Exposed helices pose a chemical problem: a binder must shield their greasy side chains from water while satisfying the polar groups scattered among them. The target here, a nucleotidyltransferase domain-containing protein from Desulfovibrionaceae, offers such a surface.

Target sequence: MSLDKSLKIKLVKLLSKQEDVAVCIVFGSTVSGSSRPDSDIDIAVLGPATLSVERRMELRLLISIETGREVDLIDLMTCHGLLLQQILITGEALFVQDSILLAQTATRMLIEQADYEPLRSRLVRSSLKRGFSGSKSY

Starting binder, a three-helix minibinder of 71 residues: SEAARFARKFAEELEEAKEEGDPEAYKEIAYRFLEAARKSTGEDAKLLQLAGEALLKRYQKLKRREERRRR

Here is the predicted structure of the unmutated complex.
Amino acid sequence: MSLDKSLKIKLVKLLSKQEDVAVCIVFGSTVSGSSRPDSDIDIAVLGPATLSVERRMELRLLISIETGREVDLIDLMTCHGLLLQQILITGEALFVQDSILLAQTATRMLIEQADYEPLRSRLVRSSLKRGFSGSKSY
Amino acid sequence: SEAARFARKFAEELEEAKEEGDPEAYKEIAYRFLEAARKSTGEDAKLLQLAGEALLKRYQKLKRREERRRR
């Protein structure tokens, strides 16, 4: 079951007041509507700097108290790869107070994805040449 | 990919626009991302669209502040 509107409003009010949180995105089963009503909340936050371990724990507690649910909190500043892609593409932004940070994060994903893509493409092409062969090299 | 080439090309320009705070720079960069999104498919297109829309939102916010101060 997806997060209902009243809970979204509570989260926005809570998190938009946090000076170190400028973007908040819910993702995963929280967005897909396949979770039970008491399921963990998957939430990503982004601010101008990486959140400390202590600060992430504090935010998890604040959200858990407000929602009555367990919370899986991701700091987008340090998030990479397929999880970052999932959050950006399929997540639901609850608020965007600093859209530049969000644009920078999307740009970083594009750049990092491309660094991985040339390596993957070379590996696939190499495997195809071998599978043709027992084919000779050119 | 072409998406990453646009992203690399404009990353430096985005940092300069952020430092200057010039609304028109954000608009110009935003339109380039949105144009690239229209020419792309799949995840690349979605990420380009997200970046462009976020920059356009910043431009619109700055323009509203500018209009309020002209009074």

Structures and outcomes alike are computed, not measured, with binding judged by how a structure prediction model rates each interface. Each candidate is made from and compared with the parent, the best design so far. Changes always refer to binder residues.

Problem: How does p.Asp44Glu, in helix 3, affect binding?

Solution: Predicted affinity decreases. Asp44 hydrogen-bonds to target Gln113, whereas glutamate only grazes Gln113 and Leu110. The charge is unchanged, so the extra methylene probably misplaces the carboxylate.

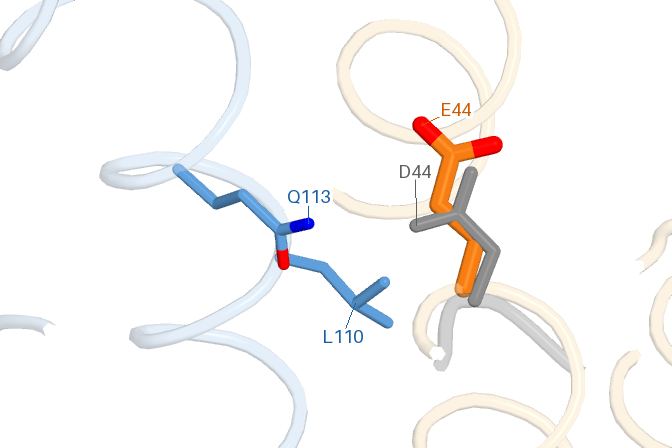
Change p.Asp44Glu beside target Leu110 and Gln113, with the old side chain gray, the new one orange and target residues blue. The close-ups each come from a single predicted structure, whose polar contacts are dashed; the discussion ignores those that don't recur across predictions.

Problem: What follows from p.Glu15Met and p.Lys18Tyr in helix 1, with p.Lys46Ala in helix 3?

Solution: The candidate ranks far lower, and the model cannot place it reliably. In the parent, Glu15 hydrogen-bonds to target Gln104, while Lys18 and Lys46 lie against target Ile100 and Ile89. Methionine is a poor hydrogen-bond partner, tyrosine is bulky and alanine is short; any could contribute.

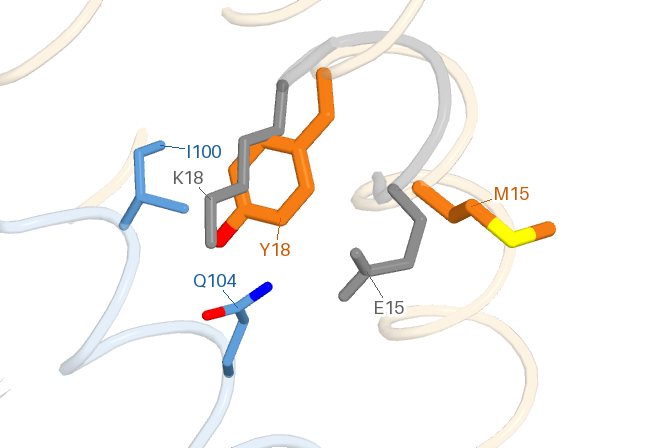
Changes p.Lys18Tyr and p.Glu15Met near target Ile100 and Gln104, overlaid on the parent's pose.

Problem: How do p.Arg8Glu, p.Glu43Arg and p.Ala54Ile fare together?

Solution: A much weaker binder is expected, and its pose is uncertain. Reversing the charge of helix 1's Arg8 forfeits its salt bridge with target Asp115. In helix 3, another reversal falls beside target Gln85 and Ile89, and a branched side chain replaces the methyl facing target Ser99 and Ala103. Their effects cannot be separated.

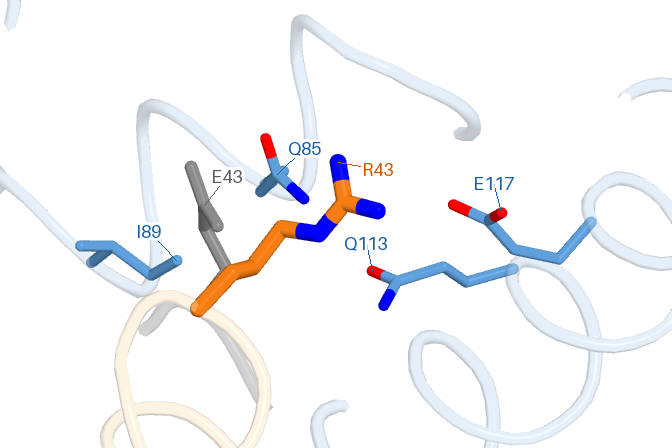
Change p.Glu43Arg near target Gln85, Ile89, Gln113 and Glu117, overlaid on the parent's pose.

Problem: What happens with p.Tyr26Phe in helix 2, plus p.Leu48Thr and p.Ala54Phe in helix 3?

Solution: Predicted affinity falls sharply, and no dependable pose emerges. The parent's Tyr26 touches target Ile100, and its Leu48 covers target Leu110. Threonine offers less hydrophobic surface, and a ring at 54 may crowd target Ser99 and Ala103, but neither is tested alone.

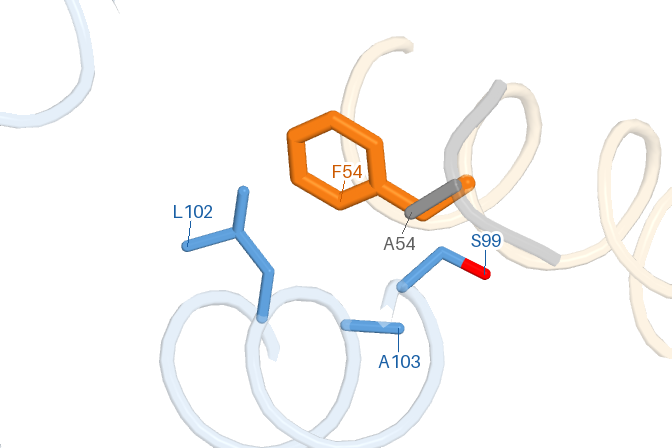
Change p.Ala54Phe with target Ser99, Leu102 and Ala103.

Problem: Where does a candidate with p.Arg8Val, p.Tyr26Arg and p.Leu47Phe rank?

Solution: It ranks far lower, with no trustworthy placement. Valine cannot keep the salt bridge to target Asp115, and arginine brings charge beside target Ile100. Leu47, in helix 3, nestles among target Leu88, Ile89, Met109 and Leu110, where a rigid ring might fit poorly. All three are plausible causes.

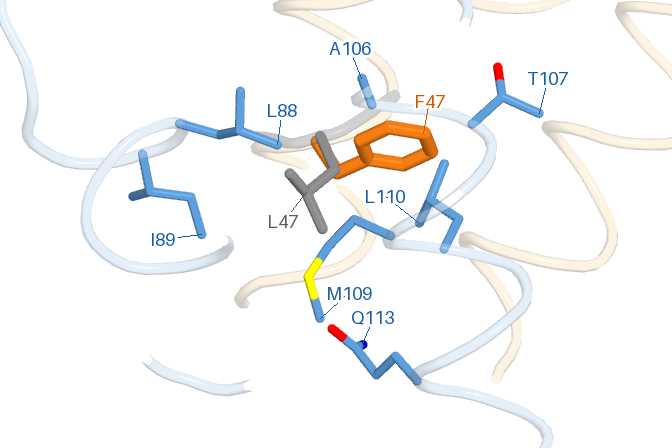
Change p.Leu47Phe among target Leu88, Ile89, Met109 and Leu110, overlaid on the parent's pose.

Problem: What does p.Lys18Ser do on its own?

Solution: By the model, this candidate is less likely to bind. Lysine rests against target Ile100, which serine scarcely reaches, and binder Ala4 also loses contact with target Ala114. Side-chain length seems useful at 18.

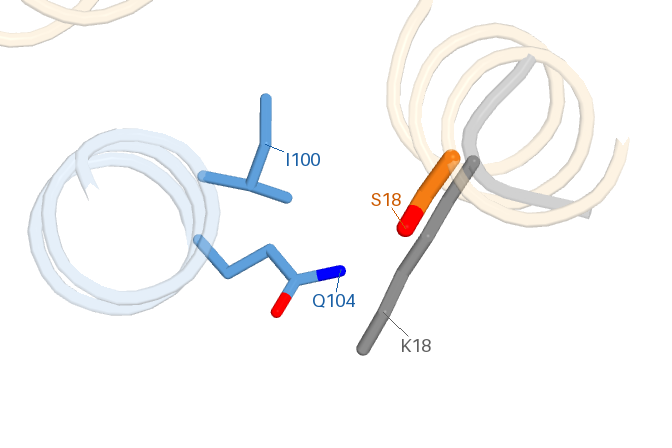
Change p.Lys18Ser near target Ile100 and Gln104.

Problem: What is the effect of p.Ala4Lys, near the start of helix 1?

Solution: Predicted affinity decreases greatly. Lysine keeps alanine's contact with target Ala114 and even adds a salt bridge to target Asp115, so the contacts do not explain the drop. A long side chain may be awkward here.

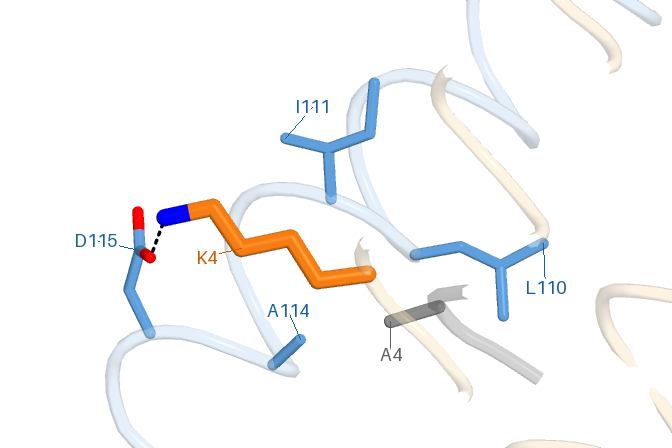
Change p.Ala4Lys with target Leu110, Ile111, Ala114 and Asp115.

Problem: How does the set p.Leu14Val, p.Leu47Ile and p.Arg58Met compare?

Solution: It ranks lower. In helix 1, Leu14 sits against target Gln104, while the shorter valine only brushes Gln104 and Ile100. Ile47 retains leucine's partners and adds target Ala106, Met58 keeps arginine's contact with target Ile100, and binder Lys61 gains a hydrogen bond to the backbone of target Gln97. Looser packing at 14 may outweigh these gains, though it is not isolated.

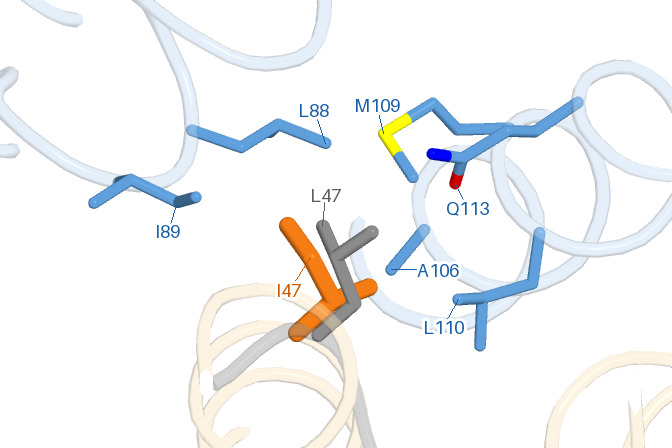
Change p.Leu47Ile among target Leu88, Ile89, Ala106, Met109 and Leu110.

Problem: How does binding respond to p.Glu43Lys, early in helix 3?

Solution: The candidate is expected to be a weaker binder. Glutamate touches target Gln85 and Ile89; lysine trades Ile89 for Gln113, and binder Ala4 slips off target Ala114. Positive charge may be unwelcome here, since it generally destabilizes the start of a helix.

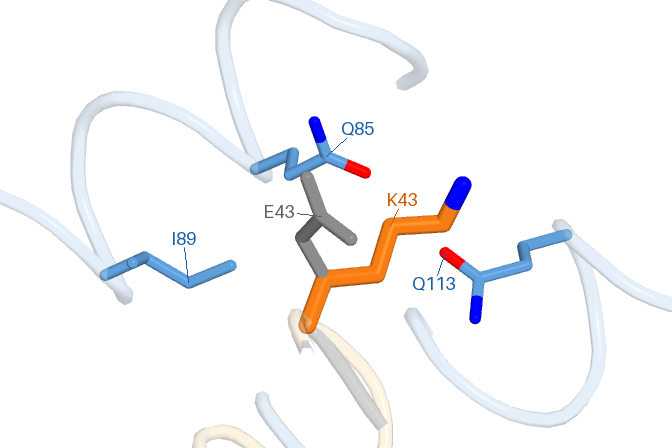
Change p.Glu43Lys with target Gln85, Ile89 and Gln113.

Problem: What results from p.Ala4Asn, p.Glu43Asp and p.Ala54Lys?

Solution: The model finds binding far less likely and settles on no reliable pose. Asparagine enlarges the residue facing target Ala114, and aspartate shortens the one facing target Gln85 and Ile89. This is also the third larger residue at 54 to accompany an uncertain pose, which suggests, without proving, little room beside target Ser99 and Ala103.

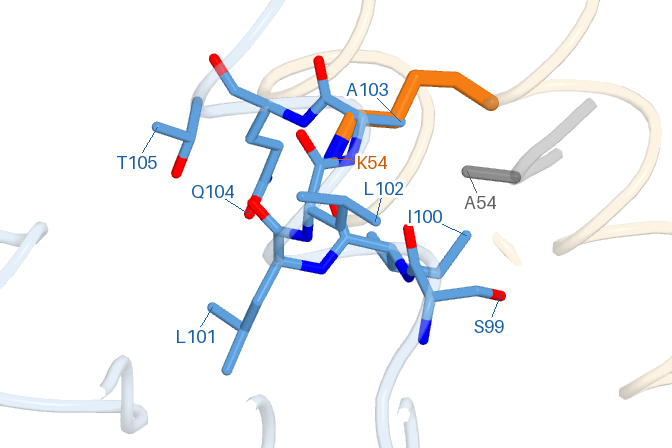
Change p.Ala54Lys near target Ser99, Ile100 and Ala103, overlaid on the parent's pose.

Problem: How does p.Arg58Ala, in helix 3, affect binding?

Solution: Predicted affinity increases, and this candidate becomes the parent. Alanine still touches target Ile100, although binder Leu50 loses contact with target Leu102 and binder Ala54 loses its backbone hydrogen bond to target Ser99. These contacts do not account for the gain. Perhaps a methyl suffices beside Ile100, sparing the cost of confining a flexible, charged arginine.

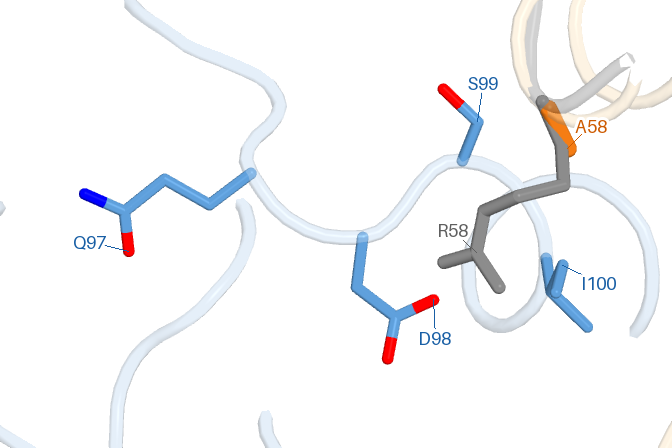
Change p.Arg58Ala beside target Gln97, Asp98, Ser99 and Ile100.

Problem: What does p.Leu50Ile, also in helix 3, do?

Solution: Predicted affinity is about the same, so the parent stays. Leucine touches target Leu88 and Ala106; isoleucine touches Leu88 and Leu102. One hydrophobic contact apparently substitutes for another.

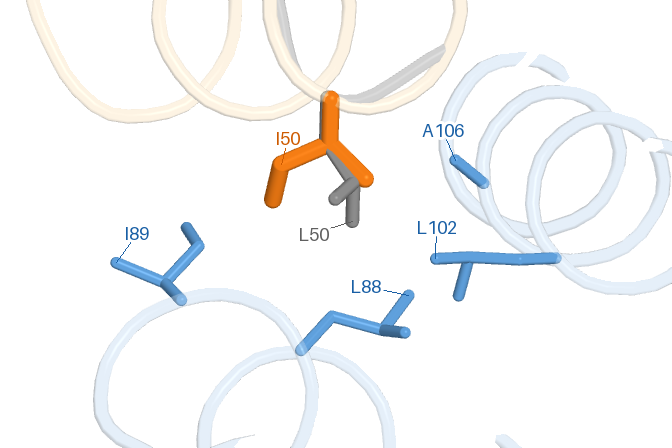
Change p.Leu50Ile among target Leu88, Ile89, Leu102 and Ala106, with the parent overlaid on the candidate's pose.

Problem: How does p.Glu43Pro fare?

Solution: It ranks about level with the parent and is not kept. Proline retains contact with target Gln85 but gives up Ile89, so that loss alone is unlikely to explain the lysine result. Proline is often tolerated in a helix's first turn.

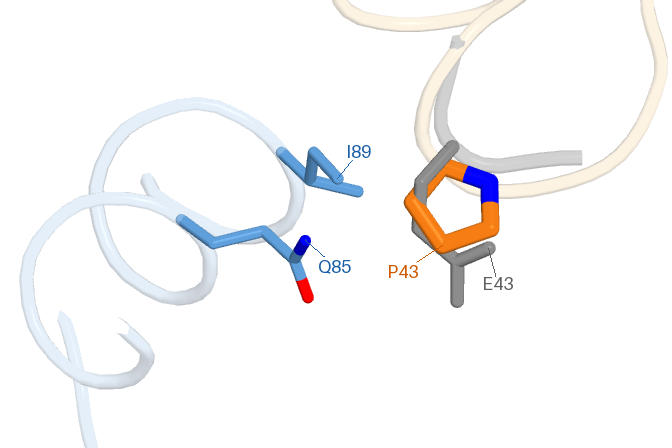
Change p.Glu43Pro with target Gln85 and Ile89.

Problem: What follows from p.Ala3Met, in helix 1?

Solution: The model sees little difference in binding, and the parent stands. Methionine settles against target Leu110, which alanine only grazes, but binder Lys18 loses contact with target Ile100. The gain and loss may cancel.

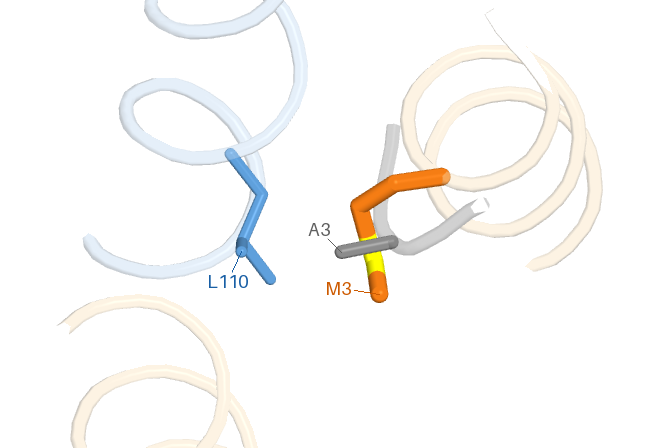
Change p.Ala3Met beside target Leu110.

Problem: What happens with p.Ser1Glu, p.Ala11Asn and p.Asp44Phe?

Solution: A far weaker binder is predicted, in a shifted pose. Position 1 loses its faint touch on target Ala114, and position 11 moves from skimming target Thr107 and Ile111 to contacting Gln104. Phe44 exchanges the hydrogen bond to target Gln113 for contacts with Leu110, Arg120, Leu123 and Val124. Binder Phe10 reaches target Thr107, but binder Ala7 leaves target Leu110, and binder Arg8 loses both target Ile111 and the Asp115 salt bridge. The new contacts seem a poor exchange for helix 1's grip, whichever change drives the shift.

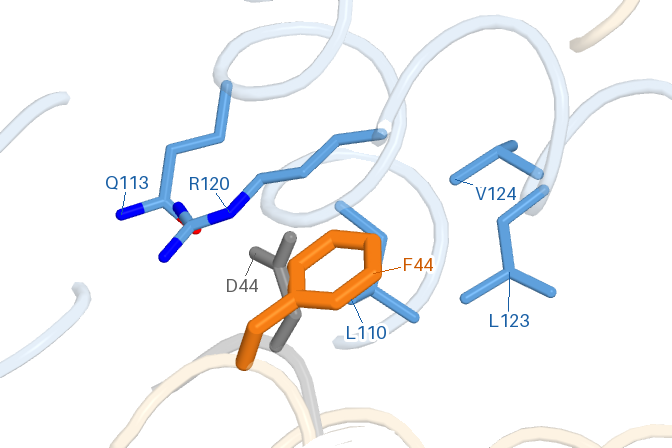
Change p.Asp44Phe with target Leu110, Gln113, Arg120, Leu123 and Val124, with the parent overlaid on the candidate's pose.

Problem: Where does p.Ala4Leu rank?

Solution: It ranks lower. In this parent, Ala4 lightly touches target Leu110, Ile111 and Ala114, whereas leucine bears on Ala114 alone. Since both leucine and lysine lower predicted affinity, size is a likelier common cause than charge.

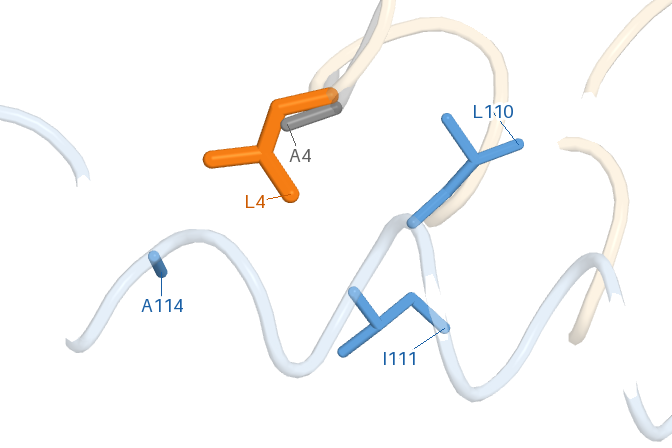
Change p.Ala4Leu near target Leu110, Ile111 and Ala114, with the parent overlaid on the candidate's pose.

Problem: What is the effect of p.Lys18Gln?

Solution: Predicted affinity hardly moves, and the change is not kept. Glutamine gives up lysine's contact with target Ile100 and hydrogen-bonds to target Gln104, while binder Glu15 loses its own bond to Gln104. Unlike serine, glutamine appears long enough to find another partner.

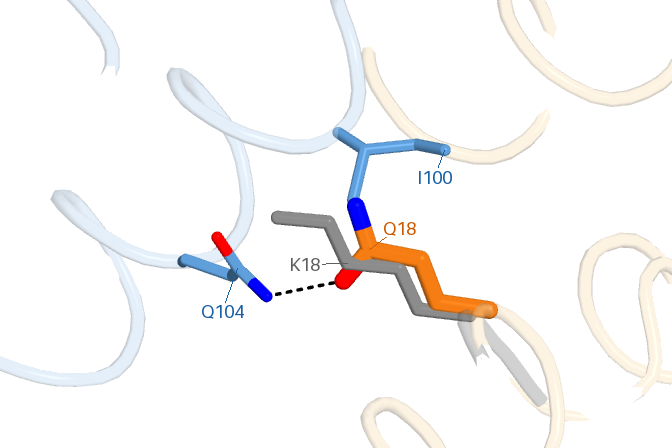
Change p.Lys18Gln with target Ile100 and Gln104.

Problem: How do p.Ala3Met, p.Tyr26Phe and p.Arg70Asn fare together?

Solution: The candidate is expected to be a stronger binder and becomes the parent. Met3 firms up the contact with target Leu110, Phe26 keeps tyrosine's contact with target Ile100, and position 70, at the end of helix 3, has no lasting target contact either way. Shedding a hydroxyl beside Ile100 could help, but no single change can be credited; p.Ala3Met alone makes little difference.

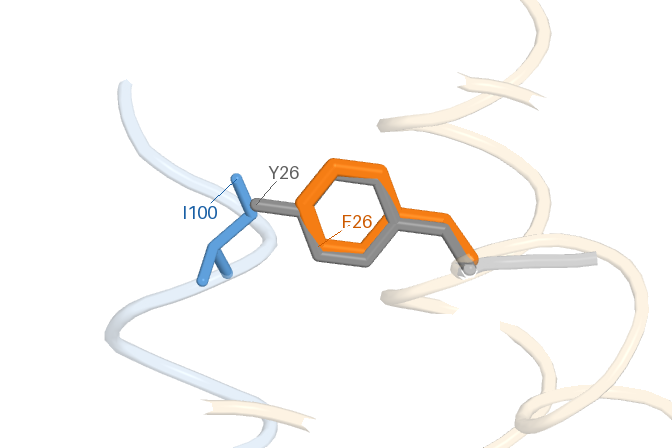
Change p.Tyr26Phe beside target Ile100.

Problem: What results from p.Lys9Glu, p.Lys18Met and p.Tyr31Glu?

Solution: Predicted affinity decreases, and the parent stays. Met18 keeps lysine's contact with target Ile100 and adds Gln104, while positions 9 and 31 make no stable target contact before or after. The contacts leave the drop unexplained; added negative charge or the loss of helix 2's Tyr31 might unsettle the binder itself.

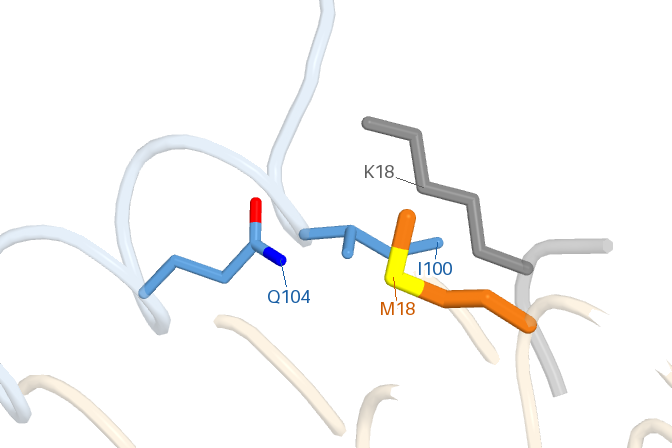
Change p.Lys18Met with target Ile100 and Gln104.

The best design carries p.Ala3Met, p.Tyr26Phe, p.Arg58Ala and p.Arg70Asn. It ranks far higher than the starting binder, and its interface is predicted with confidence.

Final sequence: SEMARFARKFAEELEEAKEEGDPEAFKEIAYRFLEAARKSTGEDAKLLQLAGEALLKAYQKLKRREERRNR

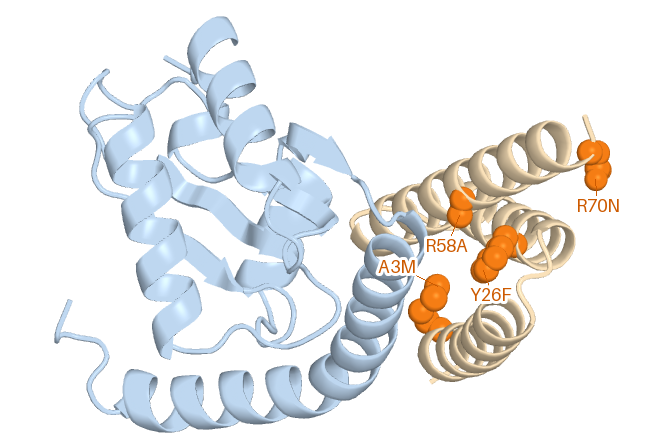
The final complex, with the target pale blue, the binder pale orange and side chains that differ from the start as orange spheres.

The predictions favor a hydrophobic center on helix 3. Binder Leu47, Leu48 and Leu50 together cover target Leu88, Ile89, Ala106, Met109 and Leu110, with isoleucine also acceptable at 50. Binder Ala51, Ala54, Leu55 and Leu14 surround target Ala103. Target Ile100 appears to suit nonpolar neighbors, Phe26 and Ala58, along with the stem of Lys18, where glutamine serves about as well. On helix 1, Met3 and Ala7 meet target Leu110 and Ile111.

Around this center, the favored design pairs binder Arg8 with target Asp115, Glu15 with target Gln104, Asp44 with target Gln113, and Lys61 with the backbone of target Gln97. The predictions argue against larger residues at binder position 4, serine at 18, lysine at 43 and glutamate at 44. On the weaker evidence of combined changes, they also discourage bulk at 54, shortening Leu14 and removing Arg8.